Reading a binding site one mutation at a time: a minibinder for an exoribonuclease domain

One tyrosine gives this site its character: more of the binder's residues touch it than touch any other residue of the target. It belongs to the 3'-5' exoribonuclease Rv2179c-like domain-containing protein, and the binder is a minibinder of 63 residues. Both the structures and the binding effects described here are computed predictions; none has been measured.

Target sequence: MSRIDVMVDIETLGTGSNATIFQIAAVAFNIETGEHCSKFNMIADISKSRKLNVDGSTLKWWLNTNKELLTDLLNKGEESSEDLLSKFNNWLMYLTSDLRDIYLWGNGILFDNKMIQQQLTDSGEVYPIFYKNDRDVRTIVDLAGKKLGITEQELKDKFKDDKLVHHDAFDDVKYQINLVAGCYKLLISK

Starting binder sequence: FPGAKILSISSEPKEKLNELWVIIKAIDKDGERFNLKLVYKDGKLKKITKIQDGYLEDFYFNN

In silico complex, binder last:
């Protein structure tokens, strides 16, 4: 069996299910080793998107806390947000021969995974992840923390890597992979 | 798949496996989108997977 796990992180202009996604960063990895197998990192040019859904509170948050990053990302985009979603979907479908082997991880699956699925479906694309194969970073972190008798924050601190640029969504994915693979190893060890 | 319309076809060779993977995006007679993933091994069709919103149906071929 050739299981492949995918960590995804999205950047959005809102928190609702139809809020515009303007970046998808994802890495396919081996959950037992943390080894990266394939990557996807794409930023949309939101001026080309057919529909924009922007929450005022989210926009204020970006402008008040990360406006230079937001400006950078919005200037880098090349394709519409609809094309971003389509290209991510195609990348998933070519990851492995048996799509049942793909497990999609989000750090809140009701945010990342659901927004991707909902917007793919609404745009007429077909979501390729088997319905039982969504996985949430929060669940494995909670279980590993309980096994070690430490808080989630203490556990997250164990897997920090000072080399990662934490303003970069792709580096956030790498951190989350380190965390998940580390938690996985802790949980299956005796 | 009778009455279905092909919307697009793409492919990607997988040289390490000696396989070709083909994705067909289609729409059925009722207007519902689905995808087919075809896996060719050693030039012969091995498997078709029908993909429809988180549901997968596999068809295997003797070669």
């Amino acid at each position: 069996m050739s299981r492949i796990d995918v960590m995804v992180d999205i950047e959005t202009l809102g928190t609702g299910s139809n809020a515009t996604i303007f970046q998808i960063a994802a890495v396919a990895f081996n959950i037992e080793t943390g080894e990266h197998c394939s990557k996807f990192n794409m930023i949309a040019d939101i001026s080309k998107s057919r529909k924009l859904n922007v929450d005022g509170s989210t926009l204020k948050w970006w402008l008040n806390t990360n406006k230079e990053l937001l400006t950078d990302l919005l200037n880098k985009g090349e394709e519409s947000s609809e094309d971003l979603l389509s290209k991510f979907n195609n990348w998933l479908m070519y990851l492995t021969s048996d799509l049942r082997d793909i497990y999609l991880w989000g750090n809140g699956i009701l945010f990342d995974n659901k927004m991707i699925q909902q917007q793919l479906t609404d745009s007429g694309e077909v979501y390729p992840i088997f319905y039982k194969n969504d996985r949430d970073v929060r669940t494995i972190v909670d279980l590993a923390g309980k096994k070690l008798g430490i808080t989630e924050q203490e556990l997250k601190d164990k897997f920090k890597d000072d080399k990662l640029v934490h303003h970069d969504a792709f580096d956030d994915v790498k951190y989350q992979i380190n965390l998940v693979a580390g938690c996985y190893k802790l949980l299956i060890s005796k | 798949f009778p009455g279905a319309k092909i919307l697009s076809i793409s492919s990607e060779p997988k040289e390490k496996l000696n396989e070709l993977w083909v994705i067909i995006k289609a729409i059925d007679k009722d207007g519902e989108r689905f995808n087919l993933k075809l896996v060719y091994k050693d030039g012969k069709l091995k498997k078709i997977t029908k993909i429809q919103d988180g549901y997968l149906e596999d068809f295997y071929f003797n070669n």

That tyrosine is the target's Y94. Around it lie helix residues such as N90, M93, L99 and R100, and loop residues including S97, D98, G124 to F130 and Y131. The site therefore mixes greasy surface, exposed backbone and charges of both signs. The starting binder meets Y94 with its strands 1 and 2. S10 and S11 hydrogen-bond to it through their backbones, K14 reaches its backbone with a side chain, and W21 and I23 pack against it. Farther along, the binder's K25 pairs with the target's E125, K47 with D98, and D58 with R100, while I51 and L56 cover greasy surface near L99.

Each round mutates the incumbent, meaning the best design so far, and a mutant takes its place only if it is predicted to bind better. The starting design is the first incumbent.

The first round takes A26, on the binder's strand 2, which has no steady contact with the target. How would A26L change the interaction with the target?

Result: it is predicted to strengthen it, so L26 is carried forward. The new leucine has no steady target contact either. Elsewhere, the binder's D53 now hydrogen-bonds to the target's T121, but the contacts don't show how a leucine at position 26 would bring that about, or whether it accounts for the gain.

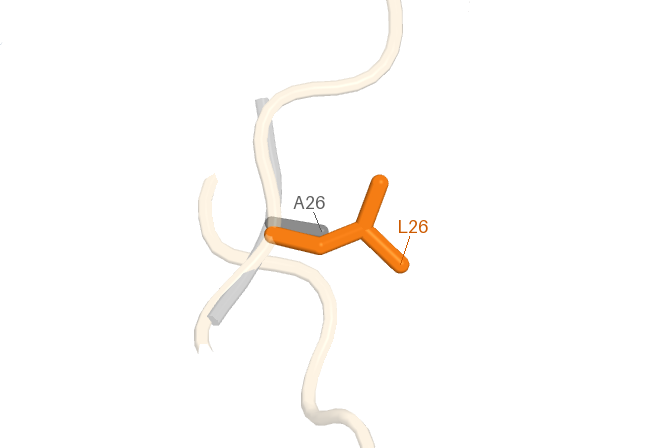
A26L, with the old side chain in gray and the new one in orange; no target residue, which would be blue, is close enough to be drawn. The close-ups each come from a single predicted structure, whose polar contacts are dashed; some don't hold up in repeat predictions, and the text doesn't count them.

Next comes W21, also on strand 2, a large aromatic side chain packed against the target's Y94, L95, T96 and S97. Would W21H strengthen how the binder grips the target?

Result: yes, the modelled grip is stronger, and H21 joins the incumbent. Histidine keeps contact with Y94 and S97 but gives up L95 and T96. The binder's E19 gains a hydrogen bond to S97, while K37 no longer packs there. A likely reason is that histidine remains aromatic beside Y94 while being smaller and more polar than tryptophan.

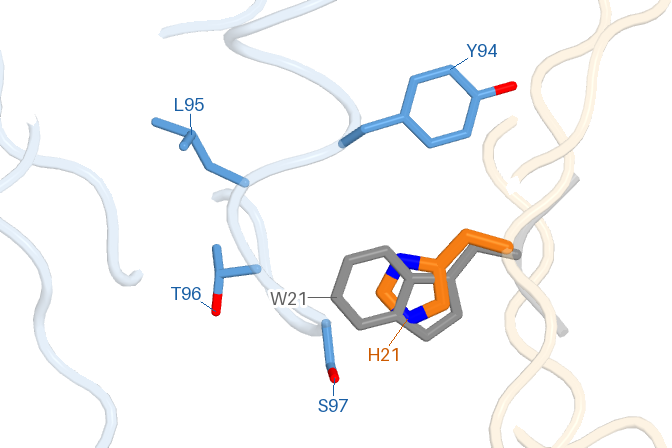
W21H beside the target's Y94, L95, T96 and S97.

This round turns to S11 on strand 1, whose backbone hydrogen-bonds to the target's Y94. In terms of binding, is the S11K variant an improvement or a regression over the incumbent?

Result: neither; it is predicted to perform on par, and the incumbent stays. K11 makes the same backbone hydrogen bond to Y94, and its long charged side chain adds no steady contact. Presumably the backbone does the work here, so the side chain matters little.

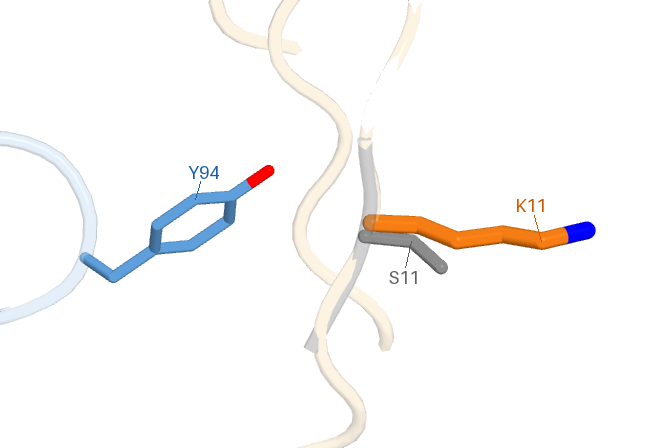
S11K beside the target's Y94.

Now two mutations arrive together. S11 still offers its backbone to Y94. L56, on strand 5, packs on the target's L99, R100 and F130, and its backbone hydrogen-bonds to R100. How would S11P/L56F change the interaction with the target?

Result: it is predicted to weaken it greatly, and the incumbent stays. P11 loses the backbone hydrogen bond and only grazes Y94, and S10 loses its side-chain bond to the same residue. F56 keeps its old contacts and adds P128 and I129. Proline's ring removes a hydrogen-bonding group from the backbone, which probably hurts at position 11, but the pair was tried together and the blame can't be divided with certainty.

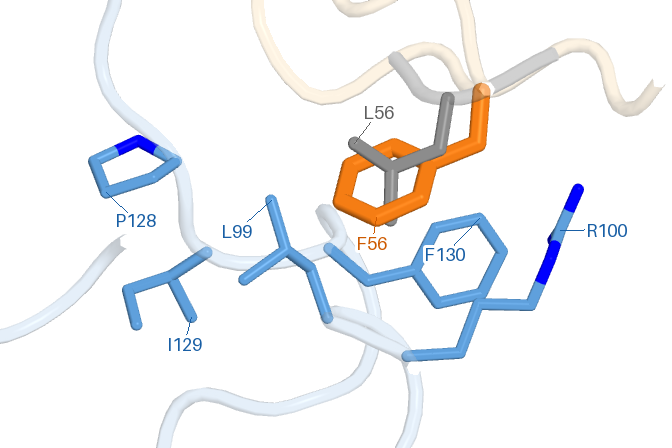
L56F beside the target's L99, R100, P128, I129 and F130.

Q52 sits in the loop before strand 5 and makes only a slight contact with the target's V126. Would Q52Y strengthen how the binder grips the target?

Result: no, predicted binding stays roughly where it was, and the incumbent is kept. Y52 also does no more than graze V126. The larger aromatic ring finds no new partner, which fits the flat outcome.

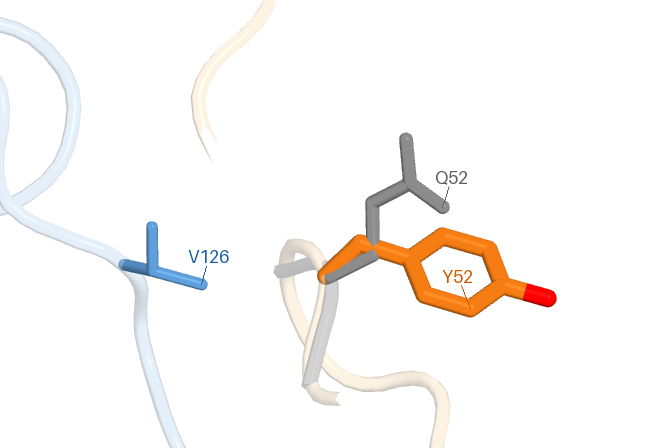
Q52Y beside the target's V126.

D58, on strand 5, forms a salt bridge with the target's R100, although the target's D98, of like charge, is also close. In terms of binding, is the D58W variant an improvement or a regression over the incumbent?

Result: a regression, by prediction, so D58 stays. W58 packs on R100, but the salt bridge is gone, and so is the backbone hydrogen bond from the neighboring L56 to R100. Packing from an uncharged ring probably doesn't repay the loss of a negative charge beside an arginine.

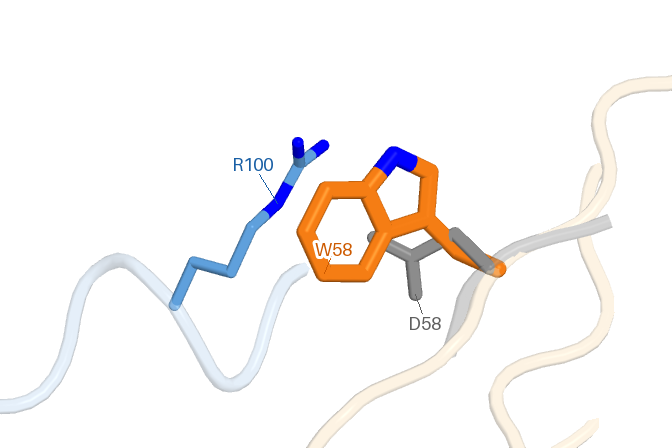
D58W beside the target's R100.

K37, on strand 3, hydrogen-bonds through its side chain to the backbone of the target's M93 and T96, and packs on L99. How would K37Y change the interaction with the target?

Result: it is predicted to weaken it greatly, and K37 remains. Y37 keeps both hydrogen bonds and packs on M93 and Y94 as well as L99. Meanwhile E19 loses its bond to S97, and D53 its bond to T121. Tyrosine lacks lysine's positive charge, which may matter, but the contacts don't explain so large a drop.

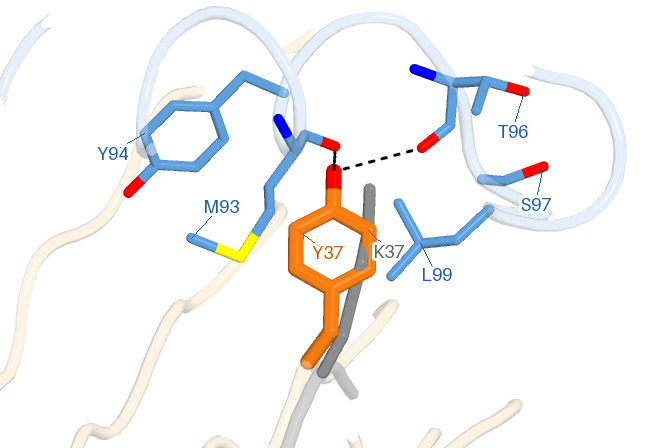
K37Y beside the target's M93, Y94, T96, S97 and L99.

The loop returns with two neighbors changed at once: Q52, which grazes V126, and D53, which hydrogen-bonds to the target's T121. Would Q52A/D53N strengthen how the binder grips the target?

Result: no, the predicted binding is about level, and the incumbent stays. A52 touches V126 as lightly as before, and N53 makes only faint contact with T121, V126 and Y127. The hydrogen bond to T121 is lost at no visible cost, so it is probably worth little.

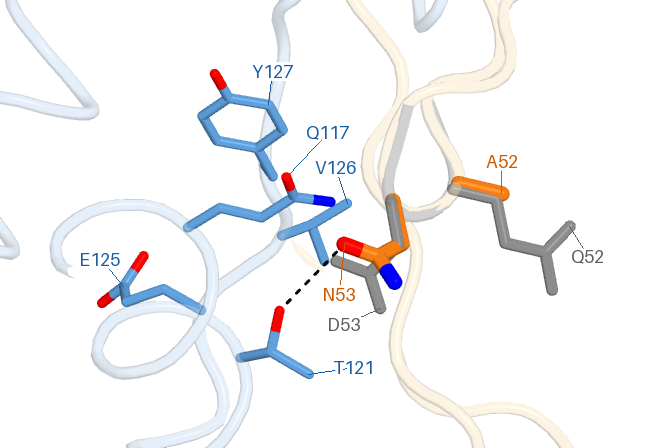
Q52A/D53N beside the target's Q117, T121, E125, V126 and Y127.

Back on strand 1, S11 is again bonded to Y94 through its backbone. In terms of binding, is the S11Y variant an improvement or a regression over the incumbent?

Result: neither; it is modelled as on par, and S11 stays. The backbone hydrogen bond survives and the tyrosine side chain adds no steady contact, much as with lysine here. That again suggests the backbone is what counts.

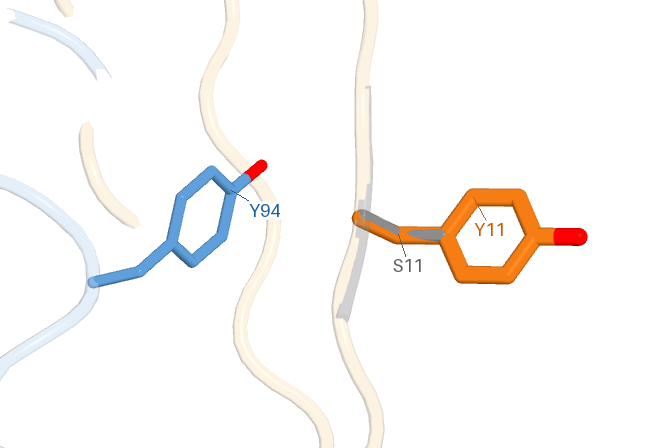
S11Y beside the target's Y94.

L56 now changes alone. It packs on the target's L99, R100 and F130, with its backbone bonded to R100. How would L56D change the interaction with the target?

Result: it is predicted to weaken it greatly, and L56 is kept. D56 holds the backbone bond and gains a salt bridge with R100, but D58 loses its own, and the packing on L99 and F130 disappears. A charged side chain is a poor match for those two greasy residues, which likely explains much of the loss.

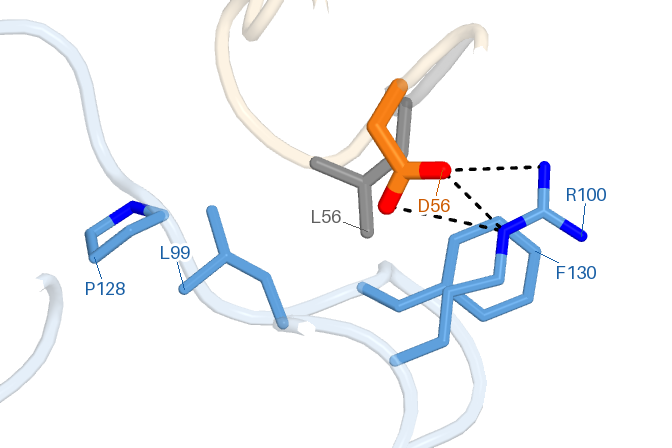
L56D beside the target's L99, R100, P128 and F130.

The next pair joins K16, a loop residue with no steady target contact, to D53 and its hydrogen bond to T121. Would K16E/D53N strengthen how the binder grips the target?

Result: no, predicted binding hardly moves, and the incumbent stays. E16 still touches nothing steadily. N53 leaves T121, packs on V126 and hydrogen-bonds to the backbone of Y127. One polar contact seems simply to replace another.

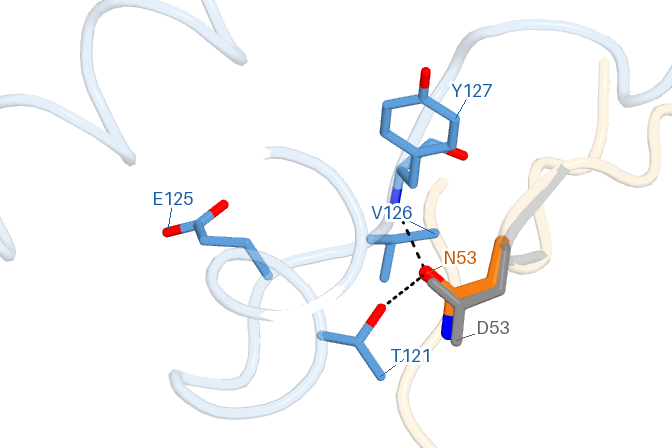
D53N beside the target's T121, E125, V126 and Y127.

H21 packs on the target's Y94 and S97, while F34, on strand 3, only brushes V126. In terms of binding, is the H21R/F34L variant an improvement or a regression over the incumbent?

Result: a regression, by prediction, and both residues stay. R21 makes more contacts than histidine did, packing on Y94, T96 and S97 and hydrogen-bonding to the backbone of Y94 and L95. L34 still brushes V126, but K14 loses its bond to the backbone of Y94. Arginine isn't aromatic, which may count beside Y94, though F34L could share the blame.

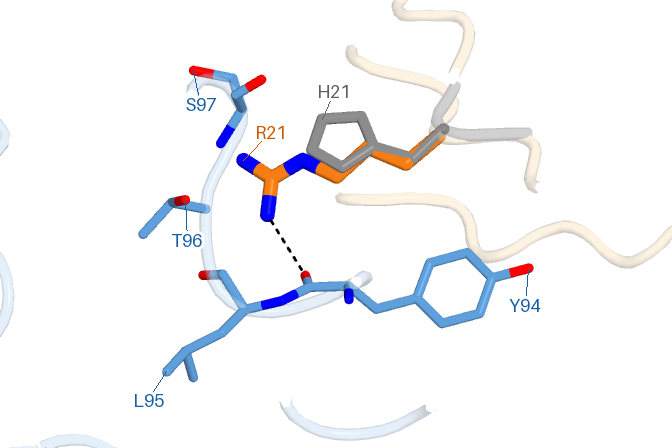
H21R beside the target's Y94, L95, T96 and S97.

Positions 52 and 53 come up once more, with Q52 grazing V126 and D53 bonded to T121. How would Q52L/D53G change the interaction with the target?

Result: it is predicted to strengthen it, and both L52 and G53 are carried forward. L52 still only grazes V126, G53 lightly meets V126 and Y127, and the T121 bond is gone. The binder's I51 now also packs on M93, a greasy match that may help. Which of the two mutations matters can't be told.

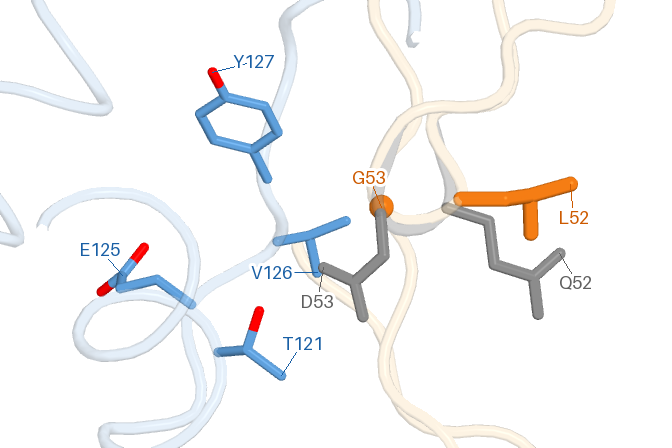
Q52L/D53G beside the target's T121, E125, V126 and Y127.

F1, at the binder's start, has no steady target contact. S10, on strand 1, hydrogen-bonds to Y94 through both its backbone and its side chain. Would F1M/S10D strengthen how the binder grips the target?

Result: yes, the computed grip is stronger, and M1 and D10 enter the incumbent. M1 touches nothing steadily, and D10 keeps only the backbone bond to Y94. The contacts don't explain the gain, nor do they say which mutation brings it.

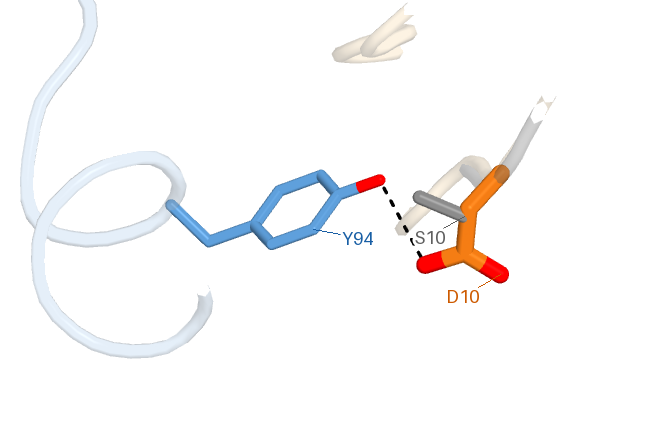
S10D beside the target's Y94.

S11, with its backbone bond to Y94, is now paired with V39, a strand 3 residue that scarcely meets the target's S97. In terms of binding, is the S11Y/V39Q variant an improvement or a regression over the incumbent?

Result: a regression, by prediction, so neither is kept. Y11 holds the backbone bond. Q39 packs on S97 and hydrogen-bonds to its backbone, but E19 loses its bond to S97 and K37 its packing on L99. S11Y alone was level in an earlier incumbent, so suspicion falls on V39Q, whose new polar contact may come at its neighbors' expense.

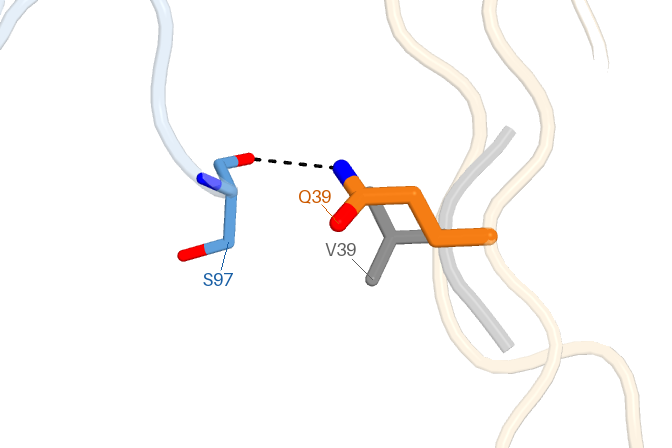
V39Q beside the target's S97.

The last pair concerns Y94 directly. K14 hydrogen-bonds to its backbone from strand 1, and I23, on strand 2, packs on M93 and Y94. How would K14A/I23W change the interaction with the target?

Result: it is predicted to weaken it greatly, and K14 and I23 stay. A14 barely meets Y94. W23 packs on N90, M93 and Y94, yet D10 and S11 lose their backbone bonds to Y94, and H21 its packing there. Alanine can't replace lysine's hydrogen bond, and tryptophan's bulk may disturb the strands, but the two effects can't be separated.

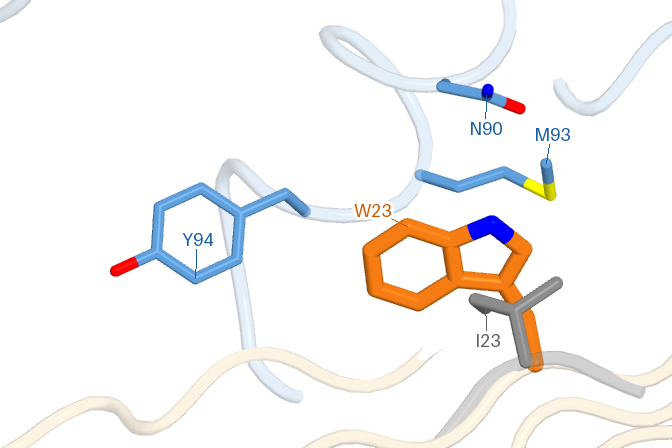
I23W beside the target's N90, M93 and Y94.

The best design is therefore the incumbent left by F1M/S10D. It carries F1M, S10D, W21H, A26L, Q52L and D53G, and is predicted to bind far better than the starting design.

Final binder sequence: MPGAKILSIDSEPKEKLNELHVIIKLIDKDGERFNLKLVYKDGKLKKITKILGGYLEDFYFNN

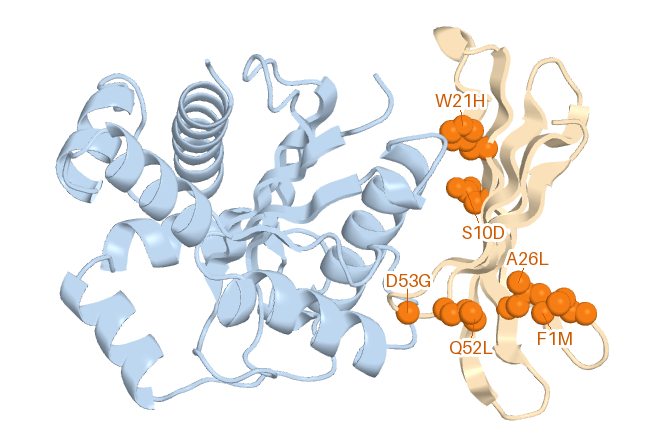
The whole final complex, with the target in pale blue, the binder in pale orange, and the side chains that differ from the start as orange spheres.

What does this target want from a binder? Above all, the predictions favor an orderly grip on Y94. Strand 1 should offer its backbone at positions 10 and 11. The side chain at 11 can be serine, lysine or tyrosine, but proline is best avoided. Position 21 favors a compact aromatic, histidine over tryptophan, and probably over arginine. Lysine at 14 and isoleucine at 23 look worth keeping, though they were only tested together.

Beyond Y94, position 37 favors lysine, and tyrosine fares badly despite its extra packing. Position 56 needs a greasy side chain for L99 and F130: aspartate is clearly disfavored, while phenylalanine remains unresolved. Position 58 favors a negative charge for R100. K25 and K47, facing E125 and D98, look well matched in charge but were never tested.

The loop at 52 and 53 is forgiving, and leucine with glycine is the favored pair. The broader caution is that added contacts are not enough: several mutations gained them and were still predicted to bind worse, often as neighboring contacts fell away.